Designing a nanobody against an archaeal winged helix-turn-helix regulator

How does a binder grip a surface that is partly greasy and partly charged? This site on an archaeal winged helix-turn-helix transcriptional regulator places a helix bearing tyrosine, methionine and alanine beside strands rich in arginine. All structures here, and all judgments of whether a change strengthens, weakens or preserves binding, are computed rather than measured.

Target sequence: MKSHSVKRGENRDREILKYLAEQDWPVTTEMVAEKLGVSWNTAQTRLYKLMAEGKVRGRRVGRQNQWILSKNAKVDI

Starting nanobody: EVQLVESGGGLVQPGGSLRLSCAASGFTSNDAVMSWVRQAPGKGLEWVSYIIVEDGTINYADSVKGRFTISRDNSKNTLYLQMNSLRAEDTASYYCARYDLGEWDEPVWGQGTLVTVSS

Predicted starting complex, target first:
Amino acid sequence: MKSHSVKRGENRDREILKYLAEQDWPVTTEMVAEKLGVSWNTAQTRLYKLMAEGKVRGRRVGRQNQWILSKNAKVDI
Amino acid sequence: EVQLVESGGGLVQPGGSLRLSCAASGFTSNDAVMSWVRQAPGKGLEWVSYIIVEDGTINYADSVKGRFTISRDNSKNTLYLQMNSLRAEDTASYYCARYDLGEWDEPVWGQGTLVTVSS
């Protein structure tokens, strides 16, 4: 059985992916944090996790990271 | 040319330990995230841990927290995963990945190393 914190994180991940799918342009970590109602650090942690899973891509622009859905959102290697 | 090469997988009994290595070469920037991701047979990818190369910030999935430790050799681009108190549910192919935060680069993946936890 998954812990409460794991279930909350998975729900946030789905919300991030939905939000990114709704945007026509890259989204900053700050925008994700605001959308989800979480801290910047929480949003960044989830975004790095999603990037590690191959579901999003990130790019640094100045002091900010920008994020989009991966066009190659395949889970198989 | 950029490459990631994993090693250290194998067969181990429950409660045992393994140390995985990921040798990175050809990378020129510290503006990156390195991670371990695993895939159990017939399942999707599950993130295990990451480290931010620039400042050493580490995070773990709840399922491995307290049992697994990610680290980097401070003199080399070598990533490690120390896996203790292994369980049957940790059986998976373990992949190292590196994500450079430059252009919209795709991640670089290693080939994977199989860990089997069985009696």

Numbering is sequential along each chain and follows no antibody scheme. Initially, binder Val33, Val37, Trp47, Tyr50, Ile52 and Tyr99 cover the target helix from Tyr48 to Glu53. From the binder's CDR3 loop, Leu101 and Trp104 lie against the strands. Binder Asp31 and Glu106 form salt bridges with target Arg60 and Arg57, respectively. Each round alters the incumbent, the best design so far.

Round 1. Is the nanobody a worse binder than the incumbent after changing Ile52 to Tyr and Leu101 to Arg?

Prediction: Yes, it is expected to bind worse, and both changes are dropped. Ile52 rests on target Tyr48, while Leu101 meets target Met51, Gly58 and Arg60. The variant cannot be placed reliably. An arginine near Arg60 may be repelled, but the effects of the two changes cannot be separated.

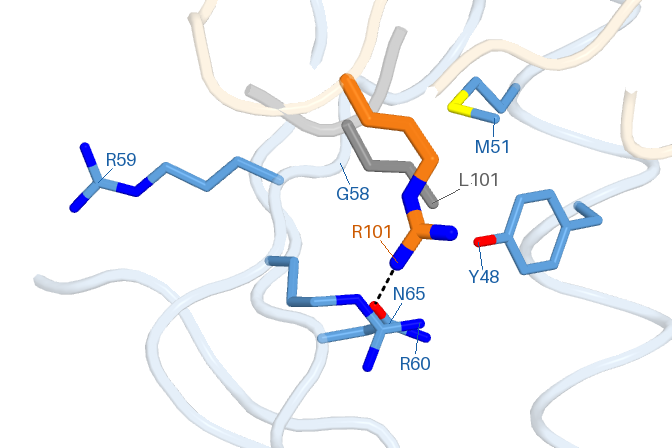
Leu101 to Arg, with the old side chain gray, the new one orange and target residues, including Met51, Gly58 and Arg60, blue. In every panel, a dashed line is a polar contact in that particular model; the text goes by what most predictions agree on, which may be fewer bonds.

Round 2. How would you describe the impact of Tyr50 to Trp on binding?

Prediction: Negligible, most likely, so Tyr50 stays. This CDR2 tyrosine leans on target Tyr48. Another aromatic ring might do the same job, but the variant's placement is too uncertain to tell.

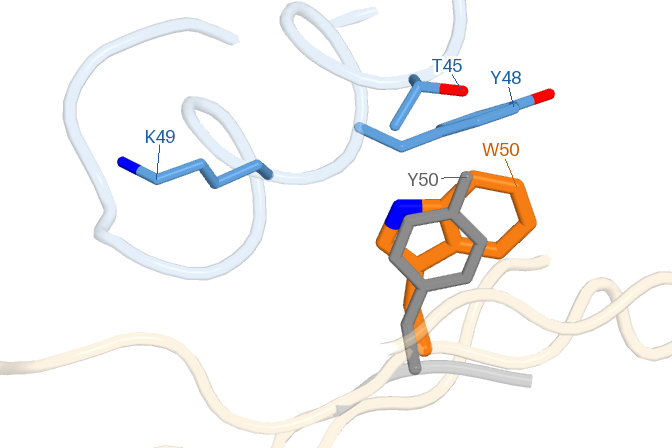
Tyr50 to Trp, with target Thr45, Tyr48 and Lys49.

Round 3. Does Glu106 to Asp improve binding, or is it a liability?

Prediction: Neither; it is computed to be neutral, and Glu106 remains. Both acids form a salt bridge with target Arg57, so shortening the side chain by a carbon appears to matter little.

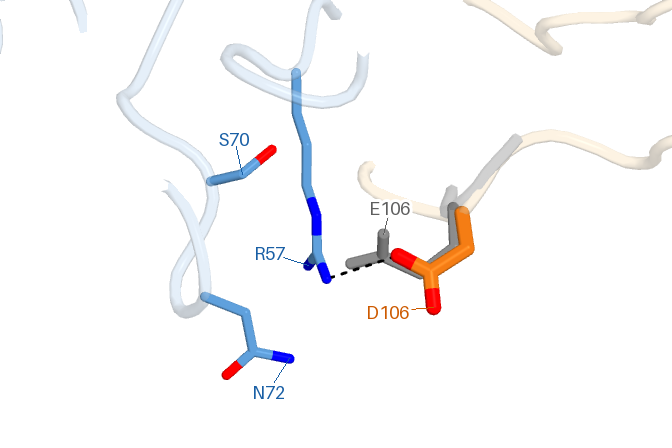
Glu106 to Asp, with target Arg57, Ser70 and Asn72.

Round 4. Does the Ile52 to Lys variant lose affinity for the target?

Prediction: Yes, modelled affinity falls, and the incumbent stands. Isoleucine offers target Tyr48 a branched, nonpolar surface. No dependable arrangement emerges for the lysine variant, but a flexible, charged chain is plausibly a poorer partner for the ring here.

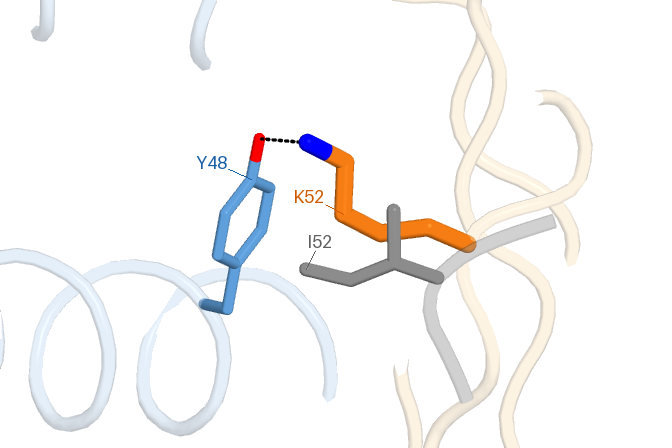
Ile52 to Lys, with target Tyr48.

Round 5. Is the nanobody a worse binder than the incumbent after changing Asp31 to Gln and Leu101 to Trp?

Prediction: No, it is expected to bind about the same, and neither change is kept. Both original residues contact target Arg60, and glutamine lacks the charge for Asp31's salt bridge. The new contacts are uncertain, leaving open whether the changes are each harmless or offset one another.

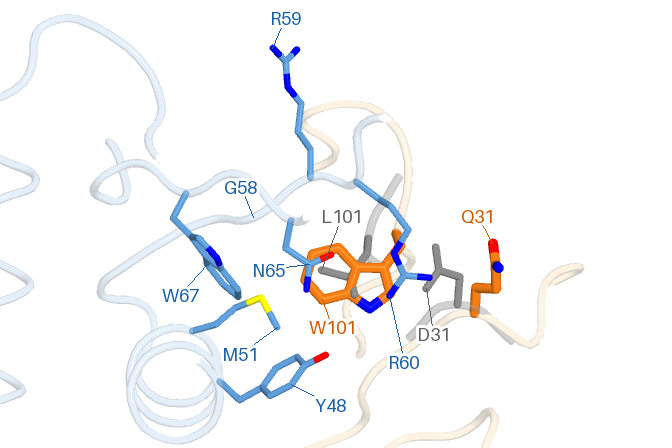
Leu101 to Trp and Asp31 to Gln, with target residues including Met51, Arg60 and Trp67.

Round 6. How would you describe the impact of Tyr50 to Phe together with Asp105 to Ser?

Prediction: Most likely negligible, so the incumbent is unchanged. Phe50 keeps the contact with target Tyr48 and adds Thr45, suggesting that the tyrosine hydroxyl is dispensable. Binder position 105 only grazes target Arg57 with either side chain.

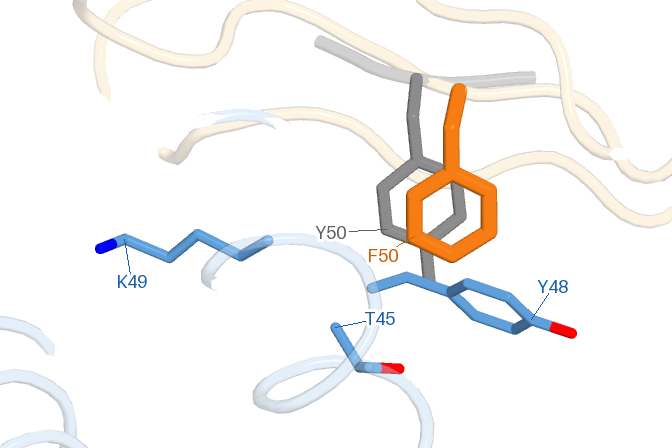
Tyr50 to Phe, with target Thr45, Tyr48 and Lys49.

Round 7. Does Tyr99 to Asn improve binding, or is it a liability?

Prediction: It improves computed binding, and Asn99 enters the incumbent. Tyr99, in CDR3, presses against target Met51 and Ala52 and hydrogen bonds to their backbone, whereas asparagine only rests against Met51. Elsewhere, binder Trp47 gains a backbone hydrogen bond to target Glu53, and binder Asp31 stops packing against target Arg60. The smaller residue may let the nanobody settle more comfortably on the helix, even with fewer contacts of its own.

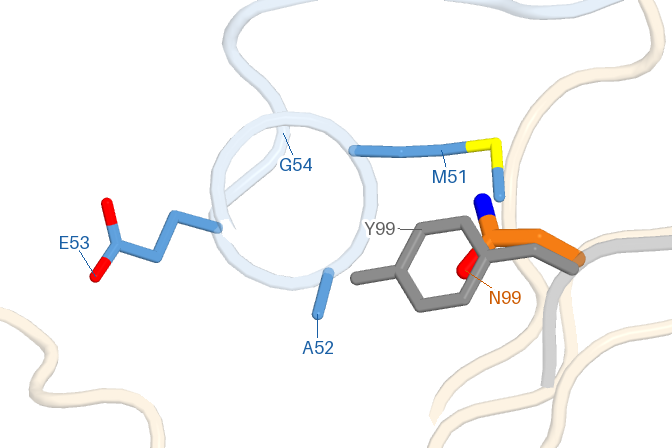
Tyr99 to Asn, with target Met51, Ala52, Glu53 and Gly54.

Round 8. Does the Asn99 to His variant lose affinity for the target?

Prediction: Yes, predicted affinity is lost, so Asn99 stays. Histidine restores the contact with target Ala52 and a hydrogen bond to the Met51 backbone, and binder Trp47 also meets Ala52. Yet both rings tried at position 99 fare worse than asparagine, which suggests that bulk costs more here than the extra contacts repay.

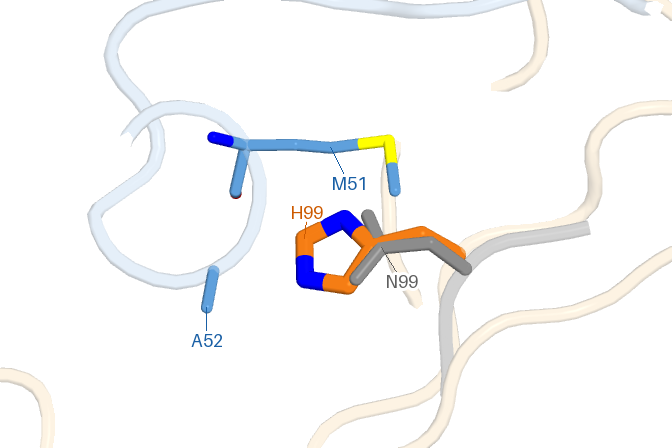
Asn99 to His, with target Met51 and Ala52.

Round 9. With Asn99 in place, is the nanobody a worse binder than the incumbent after changing Tyr50 to Trp?

Prediction: Yes, it is modelled as binding worse, and Tyr50 is retained. Tryptophan still lies on target Tyr48 and also reaches Thr45, so the contacts do not explain the decline. The same change is neutral in round 2, a sign that its effect may depend on the surrounding design.

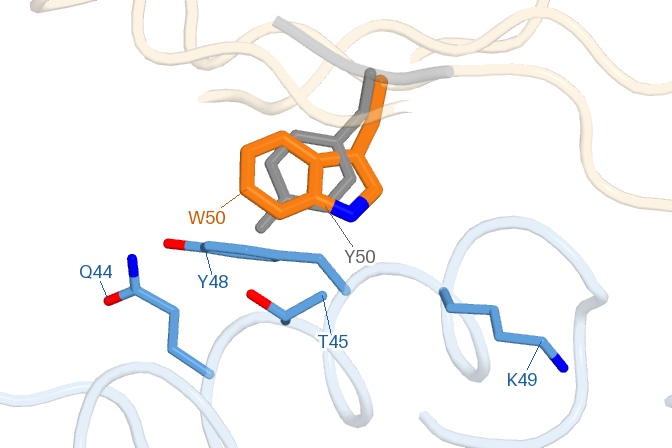
Tyr50 to Trp, with target Gln44, Thr45, Tyr48 and Lys49.

Round 10. How would you describe the impact of Trp104 to Phe on binding?

Prediction: Positive, most likely, and Phe104 is carried forward. Both rings sit among target Pro26, Arg57, Gly58, Arg59, Gln66, Trp67 and Ile68, and both residues make a backbone hydrogen bond to Arg57. Phenylalanine adds a bond between its main chain and that of Gly58, perhaps because a smaller ring lets the loop approach the strand. The predicted gain comes although binder Trp47 loses its bond to target Glu53 and binder Leu101 its contact with Arg59.

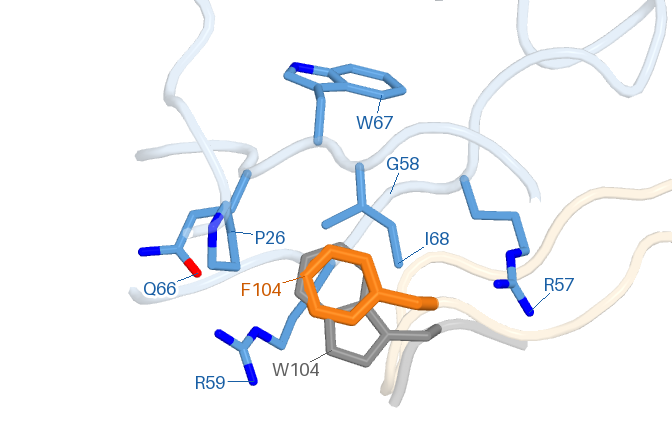
Trp104 to Phe, with target residues including Pro26, Arg57, Gly58 and Ile68.

Round 11. Does Glu106 to Pro improve binding, or is it a liability?

Prediction: It improves modelled binding, and Pro106 joins the incumbent. Glutamate lies against target Arg57 and forms a salt bridge with it, while proline merely brushes it. These contacts do not account for the gain. Proline may stiffen CDR3 in a useful shape, and a salt bridge can be worth little when water competes for both charges.

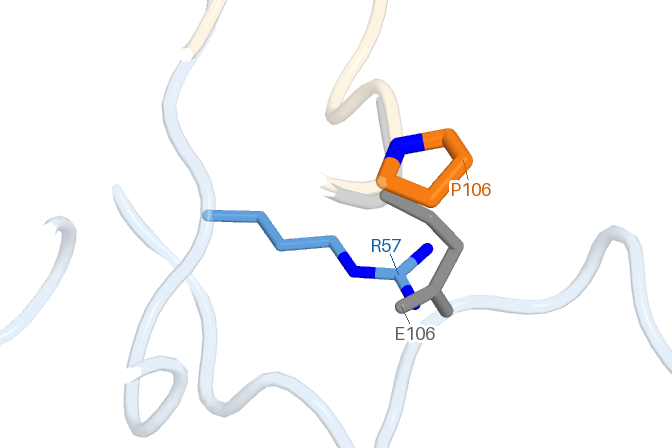
Glu106 to Pro, with target Arg57.

Round 12. Does the variant combining Ile52 to Val and Glu54 to Trp lose affinity for the target?

Prediction: No, it gains predicted affinity, and both changes are kept. Valine preserves the contact with target Tyr48. Position 54 trades a salt bridge with target Arg60 for packing against both Tyr48 and Arg60, while binder Val37 loses touch with target Ala52. A broad indole suits both an aromatic ring and arginine's flat charged group, a plausible source of the gain, though neither change is tested alone.

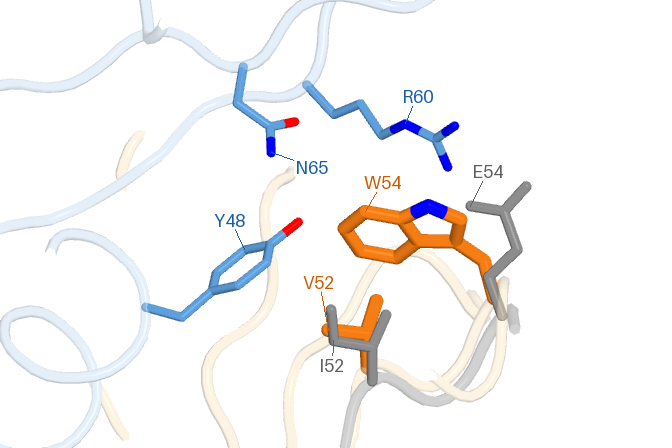
Glu54 to Trp and Ile52 to Val, with target Tyr48, Arg60 and Asn65.

Round 13. Is the nanobody a worse binder than the incumbent after changing Tyr50 to Pro and Phe104 to Arg?

Prediction: Yes, it is expected to bind far worse, and the pair is discarded. In the incumbent, Tyr50 covers target Tyr48 and Lys49, and Phe104 nestles beside target Arg57 and Arg59. The variant yields no trustworthy complex. Proline could distort the binder's backbone, and arginine would bring like charges together, so either or both may be responsible.

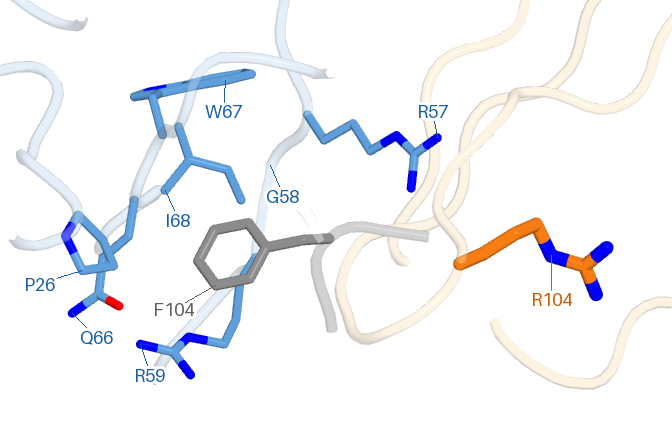
Phe104 to Arg, with the variant laid onto the earlier design's pose, beside target residues including Arg57, Arg59 and Trp67.

Round 14. How would you describe the impact of Leu101 to Tyr on binding?

Prediction: Strongly negative, most likely, so Leu101 stays. Leucine fits against target Met51, Gly58 and Arg59, and its backbone hydrogen bonds to that of Arg60. Tyrosine instead touches Tyr48, Met51, Arg60 and Asn65, and that bond disappears. Binder Phe104 also loses its main-chain bond to Gly58, and binder Trp54 leaves Tyr48. This ring seems to pry the loop off the strand, although size alone may not be the reason, since tryptophan is tolerated in the paired change of round 5.

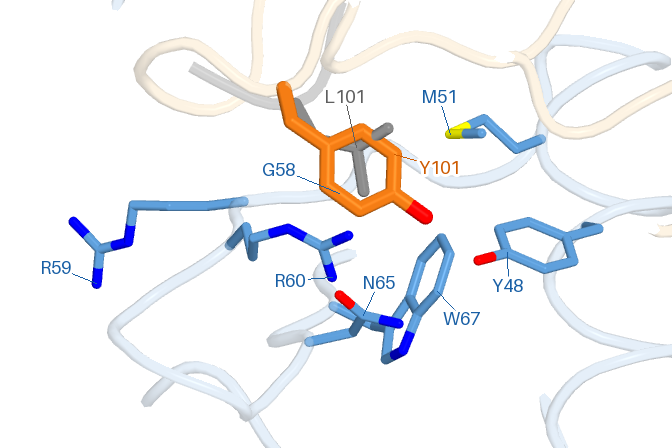
Leu101 to Tyr, with target residues including Tyr48, Met51, Arg60 and Asn65.

Round 15. Does Gly102 to Gln improve binding, or is it a liability?

Prediction: Neither; its computed effect is neutral, and Gly102 remains. Either residue only skims target Gly58 and Arg59, so the added side chain apparently finds little to hold or disturb.

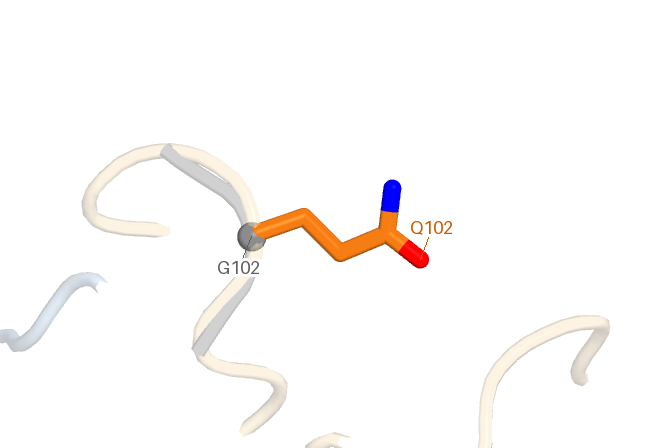
Gly102 to Gln, with no target residue near enough to be drawn.

Round 16. Does the variant combining Val33 to Phe and Phe104 to Asn lose affinity for the target?

Prediction: Yes, modelled affinity drops sharply, and the incumbent stands. Val33, in CDR1, sits against target Tyr48 and Met51, where phenylalanine might be crowded. Asparagine at 104 would give up the ring that covers the target's strands. With no reliable structure for the variant, both explanations remain inferences.

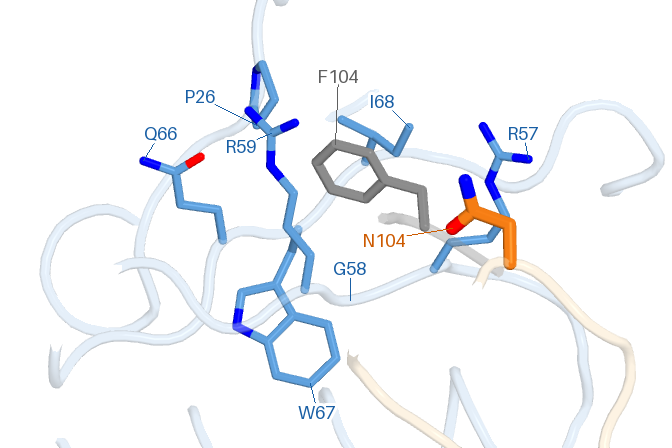
Phe104 to Asn, with target residues including Pro26, Arg57, Arg59 and Ile68.

The best design overall is the one from round 12, which is predicted to bind far better than the start and has a confidently modelled interface. It carries Ile52 to Val, Glu54 to Trp, Tyr99 to Asn, Trp104 to Phe and Glu106 to Pro.

Final nanobody: EVQLVESGGGLVQPGGSLRLSCAASGFTSNDAVMSWVRQAPGKGLEWVSYIVVWDGTINYADSVKGRFTISRDNSKNTLYLQMNSLRAEDTASYYCARNDLGEFDPPVWGQGTLVTVSS

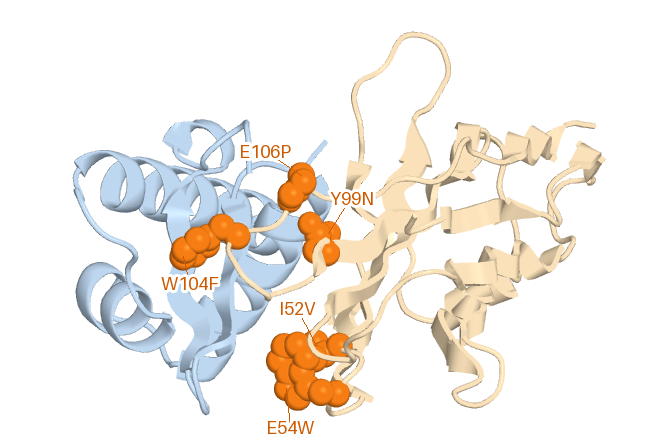
The whole final complex, with the target pale blue, the binder pale orange and side chains that differ from the start as orange spheres.

What, then, does this target want? Along its strands, the predictions favor a CDR3 that pairs backbone to backbone with target Gly58 and Arg60, using phenylalanine at binder position 104 and leucine at 101, with proline nearby at 106. On the helix, they favor compact asparagine at binder position 99 against target Met51. Target Tyr48 is best surrounded by small nonpolar side chains at binder positions 33 and 52, tyrosine at 50 and tryptophan at 54, though the choices at 33, 52 and 54 rest largely on paired changes.

Binder Asp31 and Glu103 form salt bridges with target Arg60 and Arg59 in the final model, but predicted binding improves in both rounds that surrender such a bridge at 54 or 106. The predictions argue against tyrosine or histidine at 99, lysine at 52, tyrosine at 101 and, once Asn99 is present, tryptophan at 50. Paired changes also warn against losing the ring at 104. Overall, they favor side chains sized to let the backbones meet over those that simply add contacts.